Designing an antibody Fv against a Streptomyces nuclear transport factor 2 family protein

Target, a nuclear transport factor 2 family protein from Streptomyces (possibly one domain of it): MNDLLDLRRLVETYALAVDRKDRDLLGEVFTPDARLVVHRADGTVGRERTSAQERAQILDELAAFRHTFHLVGNHLADVDGSTATGVVYCLAHHYDADPRGSVDLVIPVRYEDDYVRTADGWRIAARTVHLLWHERRTYPAAGT

Starting antibody Fv: VH: EVQLLESGGGLVQPGGSLRLSCAASGFYFSFYYMNWVRQAPGKGLEWVSSISQRSNLIYYADSVKGRFTISRDNSKNTLYLQMNSLRAEDTAVYYCAGYEIFFEPIVWGQGTTVTVSS VL: DIQMTQSPSSLSASVGDRVTITCRSSQRVGYELNWYQQKPGKAPKLLIFVASKRDSGVPSRFRGSGSETDFTLTISGLQPEDSATYYCQQTNSYRWTFGGGTKVEIK

Structure prediction before any mutation:
């Protein structure tokens, strides 16, 4: 029972790390050689990342936005001893603004995870990121 | 429609300077990762530099590092390349190119010609 | 940087022929591979992105395939307007690299 709550905290910590662009915190979420791969909405597969340095490139990409917001929703996890699997639903917002107005790029995301228990707690050993679709919301600048 | 238009090319002596501009229209420029790519006469395509949406990630080809500076002004939808200490081997057509993060294909400009000769 | 090896450097073929151009990367790039067509005096024109997806308006005779390190552009039923130089490009890295080009000439 504590394992499910610990796994929930783990996946929420990922969301916090990416929104803060916190490289050290992001590194604590994964095993050292954890696999991270993105599946795009059109079925194409992005590059597999297998090191902390490669995974941290995500933070550099997300830092391009004024704000990001990863809201973790559903989490279904199955624990089997020192390993577990999970499915996570996330609503990811990517916000930017300039004098002409603002744009929010919203992407519903599904994560498919493998977890392992280490001496220091649960870690993500593999994550497949499914970008399901996207929507751009635009807002004109105030006073225009 | 998505468009990129380069300007500022011309003839310059070795050691001189030029500033290239790339005007963007028809899309939300602030979401685009932007690049300069060049092509010397009769040669292939060579990536020169890239700049992220908020200018927090900037990369240069080794051949131009320390001499060229990429920048952008999102409020003006404009990408820049400041080229200093120009050499004959910098002679090329310079293209701006960019893509929206996640999904969109790369958009190219029409190019502007830089000639470095004495 | 990721090296892109493109072959052949040139080829000559007849209208209606099937031609194949290959591109090999020095590192795994997943599906992050584009193909361009370039005619003299013009900007490169995107044909294929993410290894296999045709850009809008690109004829179906152009097909991209492959992943990771080995990629192929195939032109089935070569047309006179396909005379051009073709380039591959990896986008897996922010530091883009291009193949050396393949010049396609019509007999």

The site spanned strands bearing F65, H94, V103, L105 and I107, a helix bearing D60, E61 and A64, and a loop and strand running from R40 to E48. Target residues appear without a prefix, while H: and L: mark the binder's heavy and light chains, each numbered sequentially. All structures and binding effects were predicted from modelled interfaces, not measured. Each step edited the baseline, the best design up to that point.

Step 1. Owing to H:F102L and L:Y31R, the complex was predicted to weaken greatly. H:F102 in CDR-H3 had rested against F65, H94, L105, I107 and L131, and L:Y31 in CDR-L1 against V45. The variant could not be placed reliably, so its contacts were unknown. Losing two aromatic rings from largely nonpolar surroundings was a plausible cause, but their effects could not be separated.

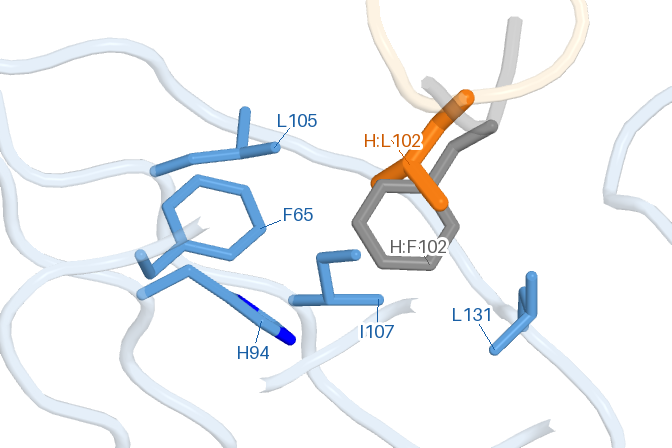
H:F102L beside F65, H94, L105, I107 and L131, with the old side chain gray, the new one orange and target residues blue. Here and below, any dashes link polar atoms that lie close in one sampled model; the discussion ignores those that don't recur across predictions.

Step 2. The complex bearing H:Q53E and H:F103E was predicted to be looser than the baseline. H:Q53 in CDR-H2 had touched A64, and H:F103 in CDR-H3 had lain against H134. Again the pose was uncertain. Carboxylates are costly to shield from water, which may have mattered at either position.

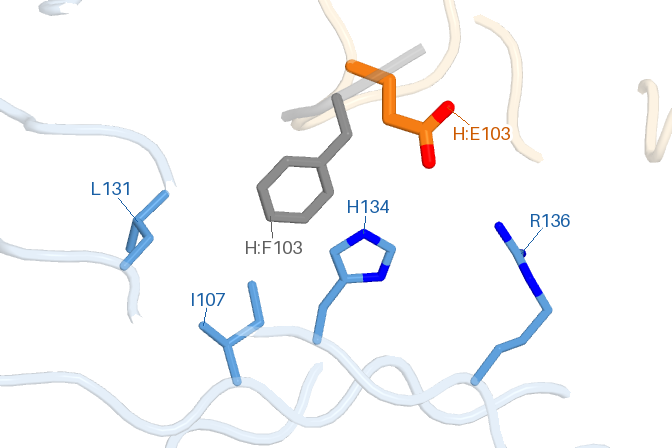
H:F103E with I107, L131, H134 and R136.

Step 3. With L:K53N applied, predicted binding was maintained, and the baseline stood. This CDR-L2 lysine had formed a salt bridge with D42, whereas asparagine leaned on T44. Either the new contact compensated or the charge pair had contributed little.

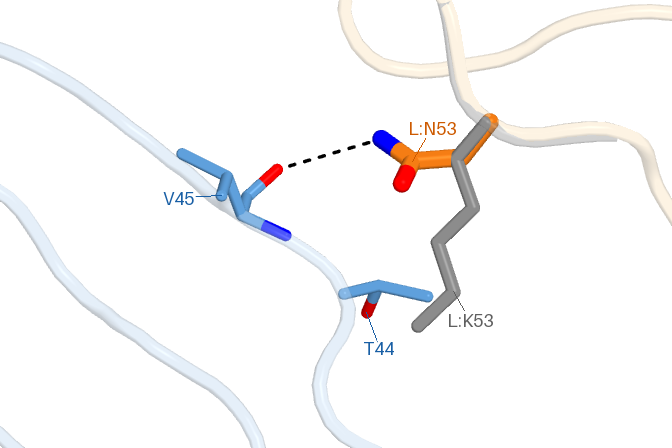
L:K53N near T44 and V45, with the old binder overlaid on the new pose.

Step 4. Taken on its own, L:Y31R appeared neutral for predicted binding and was not kept. Arginine still touched V45, as its long aliphatic stem allows. Elsewhere, H:R54 exchanged its D96 salt bridge for a hydrogen bond to the A63 backbone. This pointed to H:F102L, or the combination, as the problem in step 1.

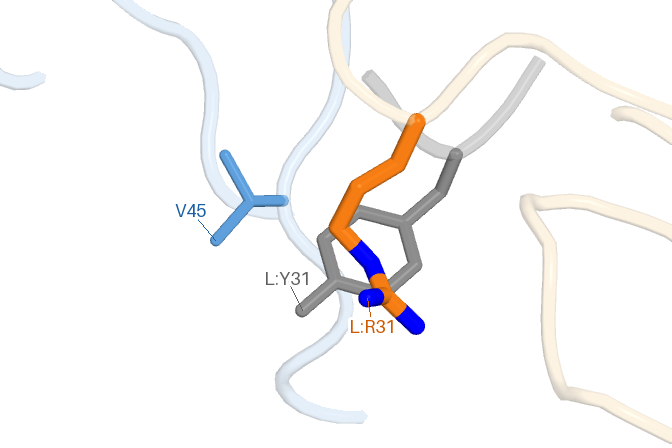
L:Y31R beside V45.

Step 5. Applied to this binder, H:E104R and L:Y94V were predicted to be neutral, leaving the baseline unchanged. In CDR-H3, a glutamate with no stable contact became a positive charge near R40. In CDR-L3, valine lost the tyrosine's packing and hydrogen bond with E61. Both looked unfavorable, but new contacts elsewhere, including a salt bridge from L:R28 to E54, may have offset them.

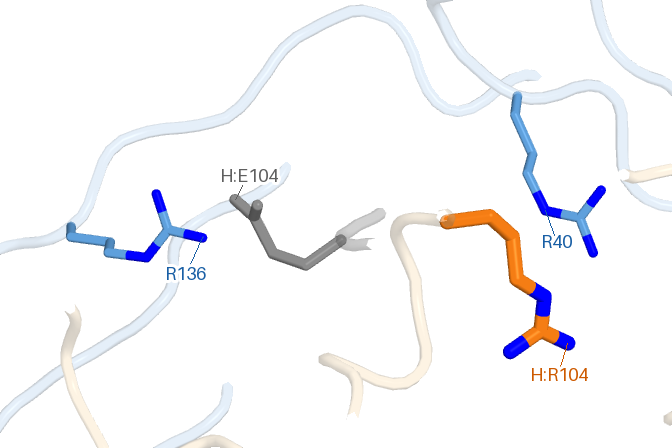
H:E104R with R40 and R136.

Step 6. The L:N92Y variant was predicted to bind about as well as the baseline and was set aside. Like asparagine, tyrosine at this CDR-L3 position lay against R47, and it added a backbone hydrogen bond to that residue. The extra bond brought no evident gain.

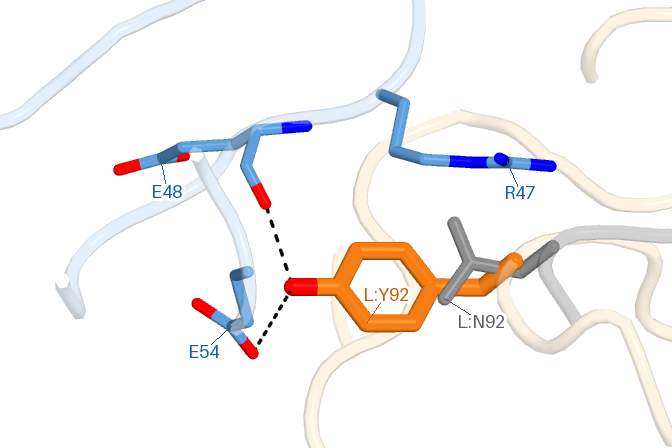
L:N92Y with R47, E48 and E54.

Step 7. With H:N56Q and L:N92G, the modelled complex stayed about as stable, so neither was adopted. H:N56 in CDR-H2 had only grazed D60, A63 and A64, and glutamine grazed the last two. L:G92 gave up packing on R47 but made the backbone hydrogen bond, which evidently needed no side chain. L:Y94 lost its hydrogen bond to E61.

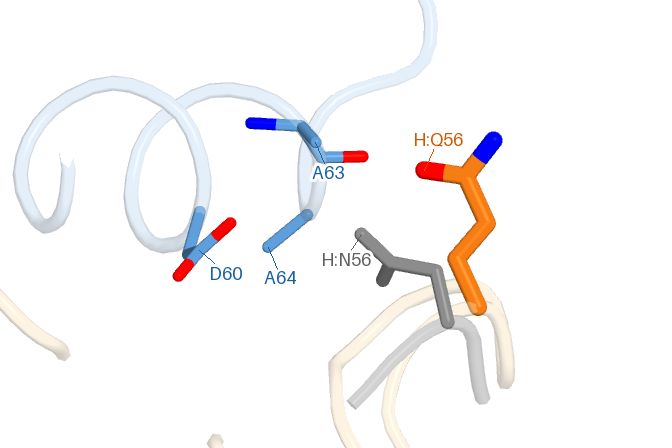
H:N56Q beside D60, A63 and A64.

Step 8. The complex bearing H:R54E and H:N56L was predicted to be looser than the baseline. H:R54 in CDR-H2 had touched A64, F65 and R66 and paired with D96, whereas glutamate kept only A64. H:L56 remained peripheral, brushing A63. Reversing the charge near D96 was the likelier cause, even though it removed a like-charge approach to R66.

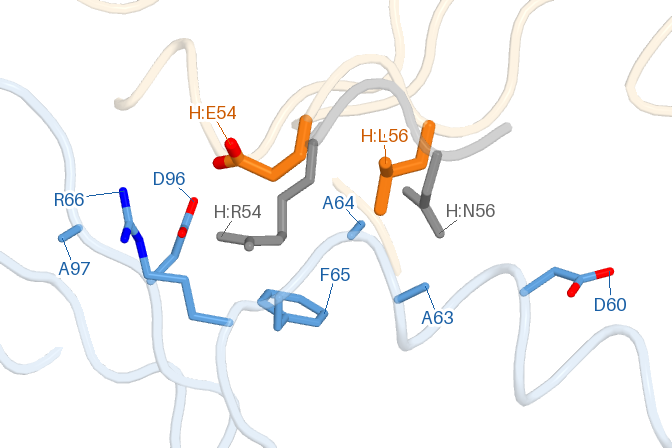
H:R54E and H:N56L with D60, A63, A64, F65, R66, D96 and A97.

Step 9. With H:Y28H and L:G30N applied, predicted binding was enhanced, and both entered the baseline. Histidine in CDR-H1 kept the tyrosine's contact with V103. In CDR-L1, glycine had made no lasting contact, but asparagine hydrogen-bonded to the G46 backbone and lay against R47. A short amide suits a strand's free backbone groups, making it the more plausible contributor.

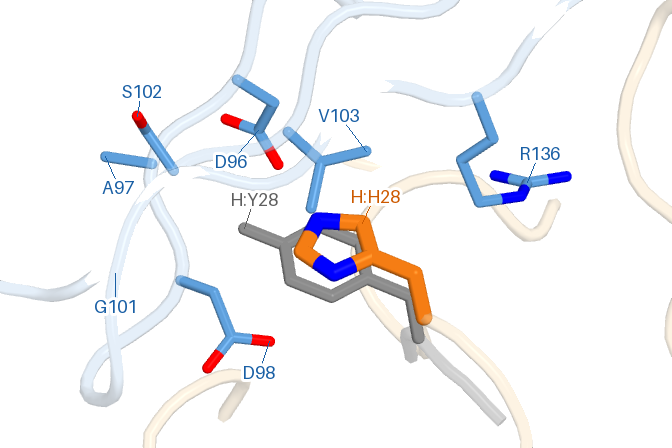
H:Y28H with D96, A97, D98, V103 and R136.

Step 10. Taken together, H:R54K and L:N92Y appeared to favor binding in the model, and both were carried forward. Lysine kept the A64 contact and D96 salt bridge without the close approach to R66. L:Y92 retained both interactions that asparagine now made with R47 and added a hydrogen bond to the E48 backbone. H:N56 also gained one to the D60 backbone. L:N92Y had been neutral alone, which hinted at lysine, but the baseline had since changed and the credit remained uncertain.

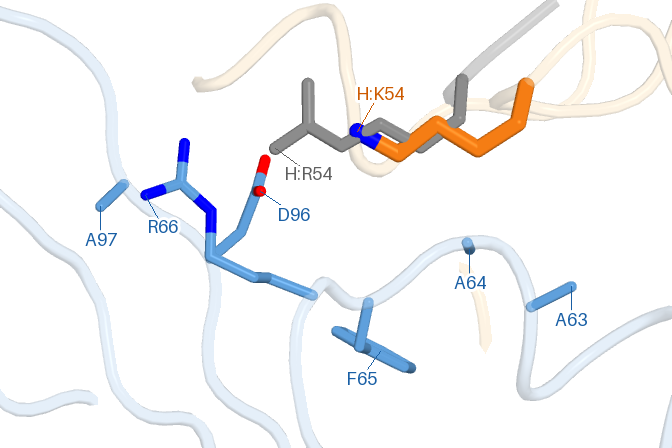
H:R54K with A63, A64, F65, R66, D96 and A97.

Step 11. Applied to this binder, the reversion H:H28Y was predicted to be beneficial, and it joined the baseline. Histidine had touched only V103, while tyrosine also reached D96 and D98 and hydrogen-bonded to D98. Its longer ring and hydroxyl apparently suited this nonpolar spot bordered by acids. This further suggested that L:G30N had supplied the gain in step 9.

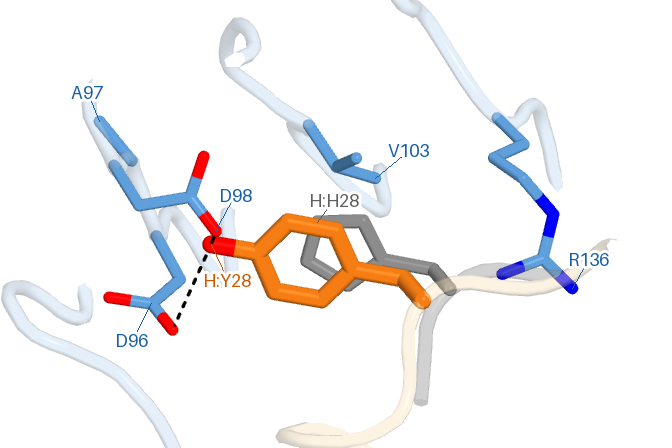
H:H28Y with D96, A97, D98, V103 and R136.

Step 12. The H:F102L variant was predicted to be a weaker binder than the baseline. Leucine kept L105 and I107 but lost F65 and H94, and H:Y28 stopped packing against D98. Hydrophobicity alone seemed insufficient here, with a broad, flat ring needed to reach the target's aromatic residues too.

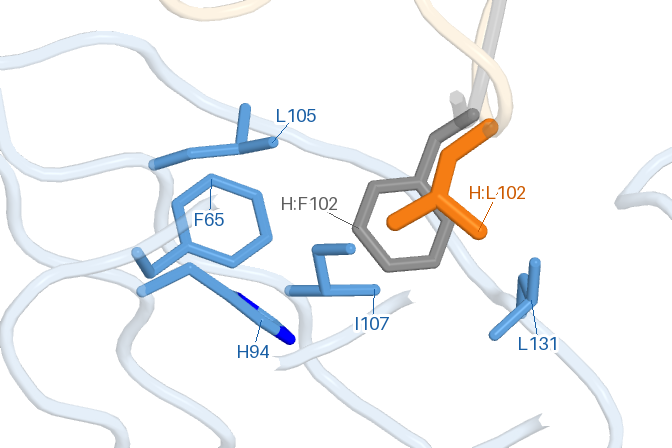
H:F102L among F65, H94, L105, I107 and L131.

Step 13. Owing to H:L57Y and L:Y31R, the complex was predicted to weaken greatly. In CDR-H2, tyrosine kept leucine's contact with D60 and added a hydrogen bond, but H:N56 lost its bond to that residue's backbone. L:Y31 now covered both T44 and V45, whereas arginine merely brushed V45, and L:N30 lost V45 too. The tyrosine may have mattered more than in step 4, although H:L57Y could also have been responsible.

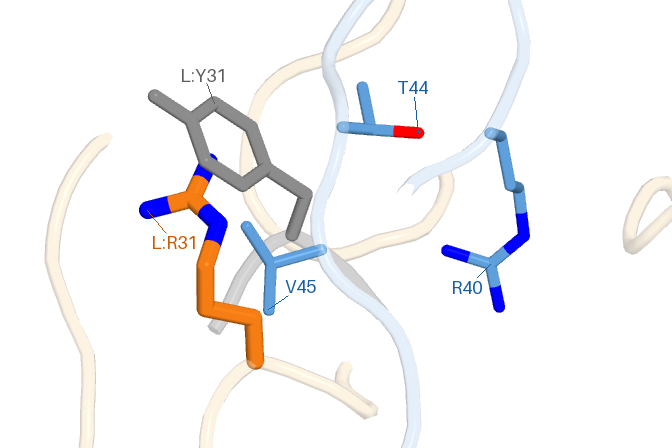
L:Y31R with R40, T44 and V45.

Step 14. The complex bearing H:F103Y and L:Y31R was predicted to be far looser than the baseline. H:F103 had lain against L105 and H134, but tyrosine left both and only skimmed R40, perhaps because its hydroxyl fitted poorly there. L:R31 kept V45 but not T44, and L:N30 lost its contacts with V45 and the G46 backbone. Both chains were disturbed, so neither edit could be singled out.

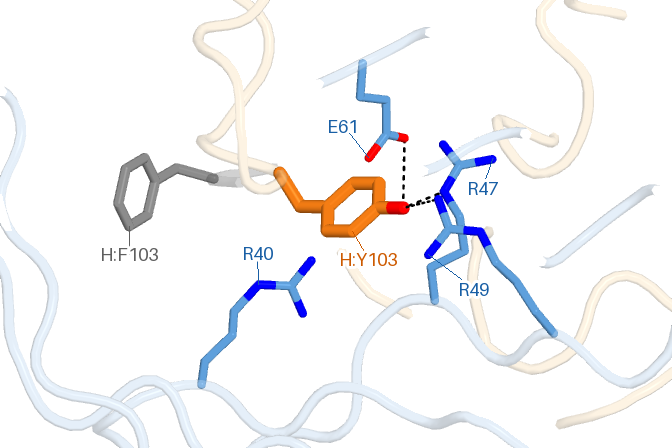
H:F103Y with R40, R47, R49 and E61, the old binder overlaid on the new pose.

Step 15. With L:R28Y and L:Y92L applied, predicted binding was sharply reduced. In CDR-L1, a salt bridge to E48 became a hydrogen bond. L:L92 kept the backbone bond to R47 but no longer packed against it, and L:N30 and L:Y31 lost V45 and T44, respectively. Glycine at L:92 had been tolerated in step 7, so lost R47 packing seemed an incomplete explanation, and the charge pair may have mattered.

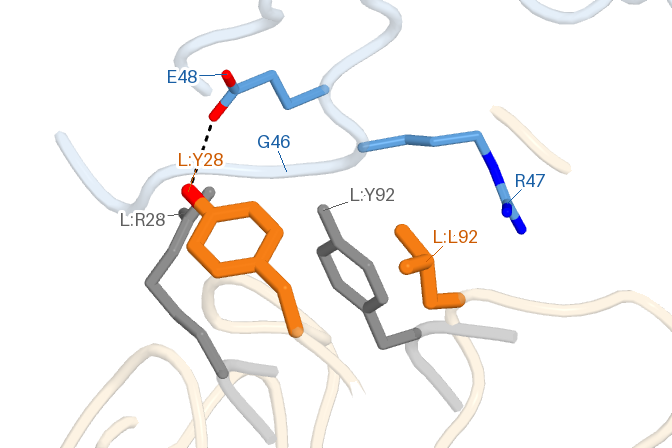
L:Y92L and L:R28Y along G46, R47 and E48.

Step 16. Taken together, L:Y31R and L:T91D appeared to disfavor binding in the model. Arginine had no stable contact in place of the tyrosine's hold on T44 and V45, and L:N30 again lost V45. Aspartate in CDR-L3, like threonine, scarcely reached R47 and formed no salt bridge. New contacts elsewhere, including L:E32 against R47, apparently did not make up the loss.

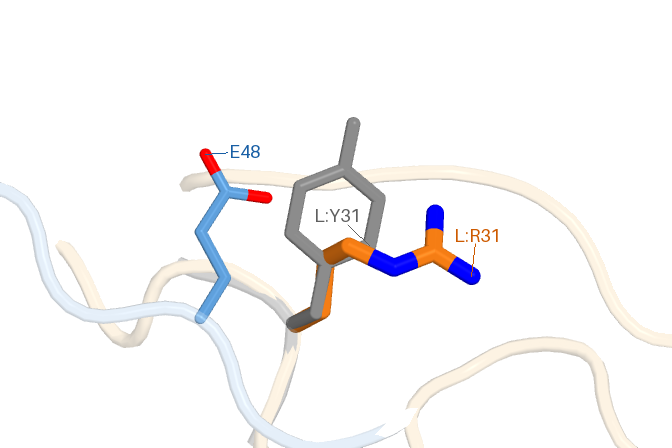
L:Y31R with E48, the old binder overlaid on the new pose.

Step 17. Applied to this binder, H:F102L and L:Y94S were predicted to be detrimental. Leucine again lost F65 and H94, though it picked up H134, and H:F103 slipped off L105. Serine lost the tyrosine's packing on R47 and hydrogen bond to E61. H:F102L had been unfavorable alone, so any additional cost of serine was unclear.

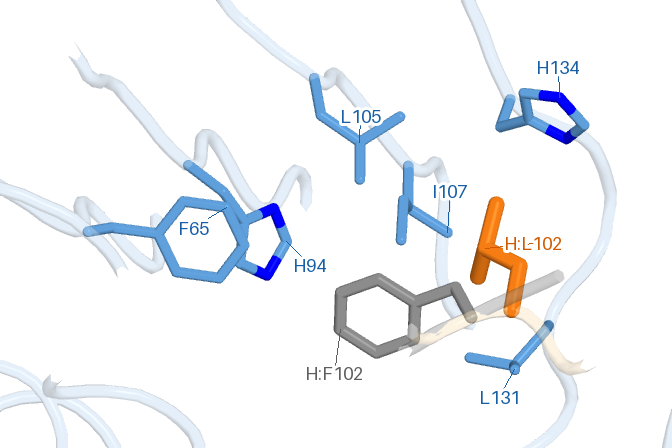
H:F102L among F65, H94, L105, I107, L131 and H134.

The best design came from step 11. It differed from the start by H:R54K, L:G30N and L:N92Y, had a confidently modelled interface, and was predicted to bind far better.

Final antibody Fv: VH: EVQLLESGGGLVQPGGSLRLSCAASGFYFSFYYMNWVRQAPGKGLEWVSSISQKSNLIYYADSVKGRFTISRDNSKNTLYLQMNSLRAEDTAVYYCAGYEIFFEPIVWGQGTTVTVSS VL: DIQMTQSPSSLSASVGDRVTITCRSSQRVNYELNWYQQKPGKAPKLLIFVASKRDSGVPSRFRGSGSETDFTLTISGLQPEDSATYYCQQTYSYRWTFGGGTKVEIK

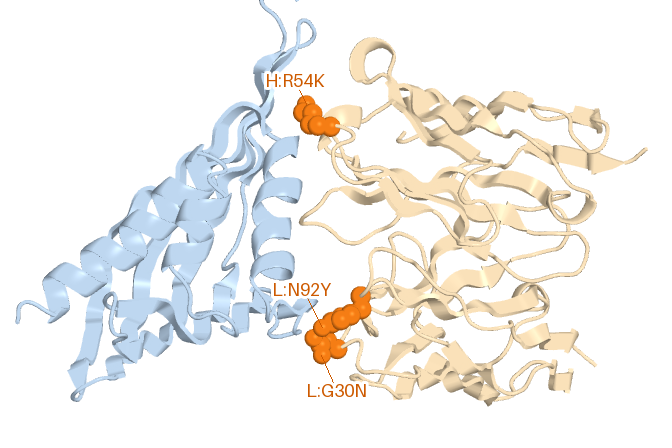
The whole final complex, with the target pale blue, the binder pale orange and side chains that differ from the start as orange spheres.

For this target, the predictions favored aromatic rings over the hydrophobic strands. The clearest cases, each tested alone, were phenylalanine at H:102 against F65, H94, L105 and I107, and tyrosine at H:28 reaching from V103 to D98. Paired edits also supported phenylalanine at H:103 against L105 and H134, and a positive charge at H:54, lysine in the best design, facing D96.

Along T44 to E48, the predictions favored a backbone-bonding asparagine at L:30, tyrosines at L:31 and L:92, and arginine at L:28, though these preferences rested on combined edits. Changes at L:53 and H:56 could be tolerated. The predictions argued against leucine at H:102 and, less firmly, against glutamate at H:54, glutamate or tyrosine at H:103, and arginine at L:31, which was neutral alone in the starting design but unfavorable in every pairing tried.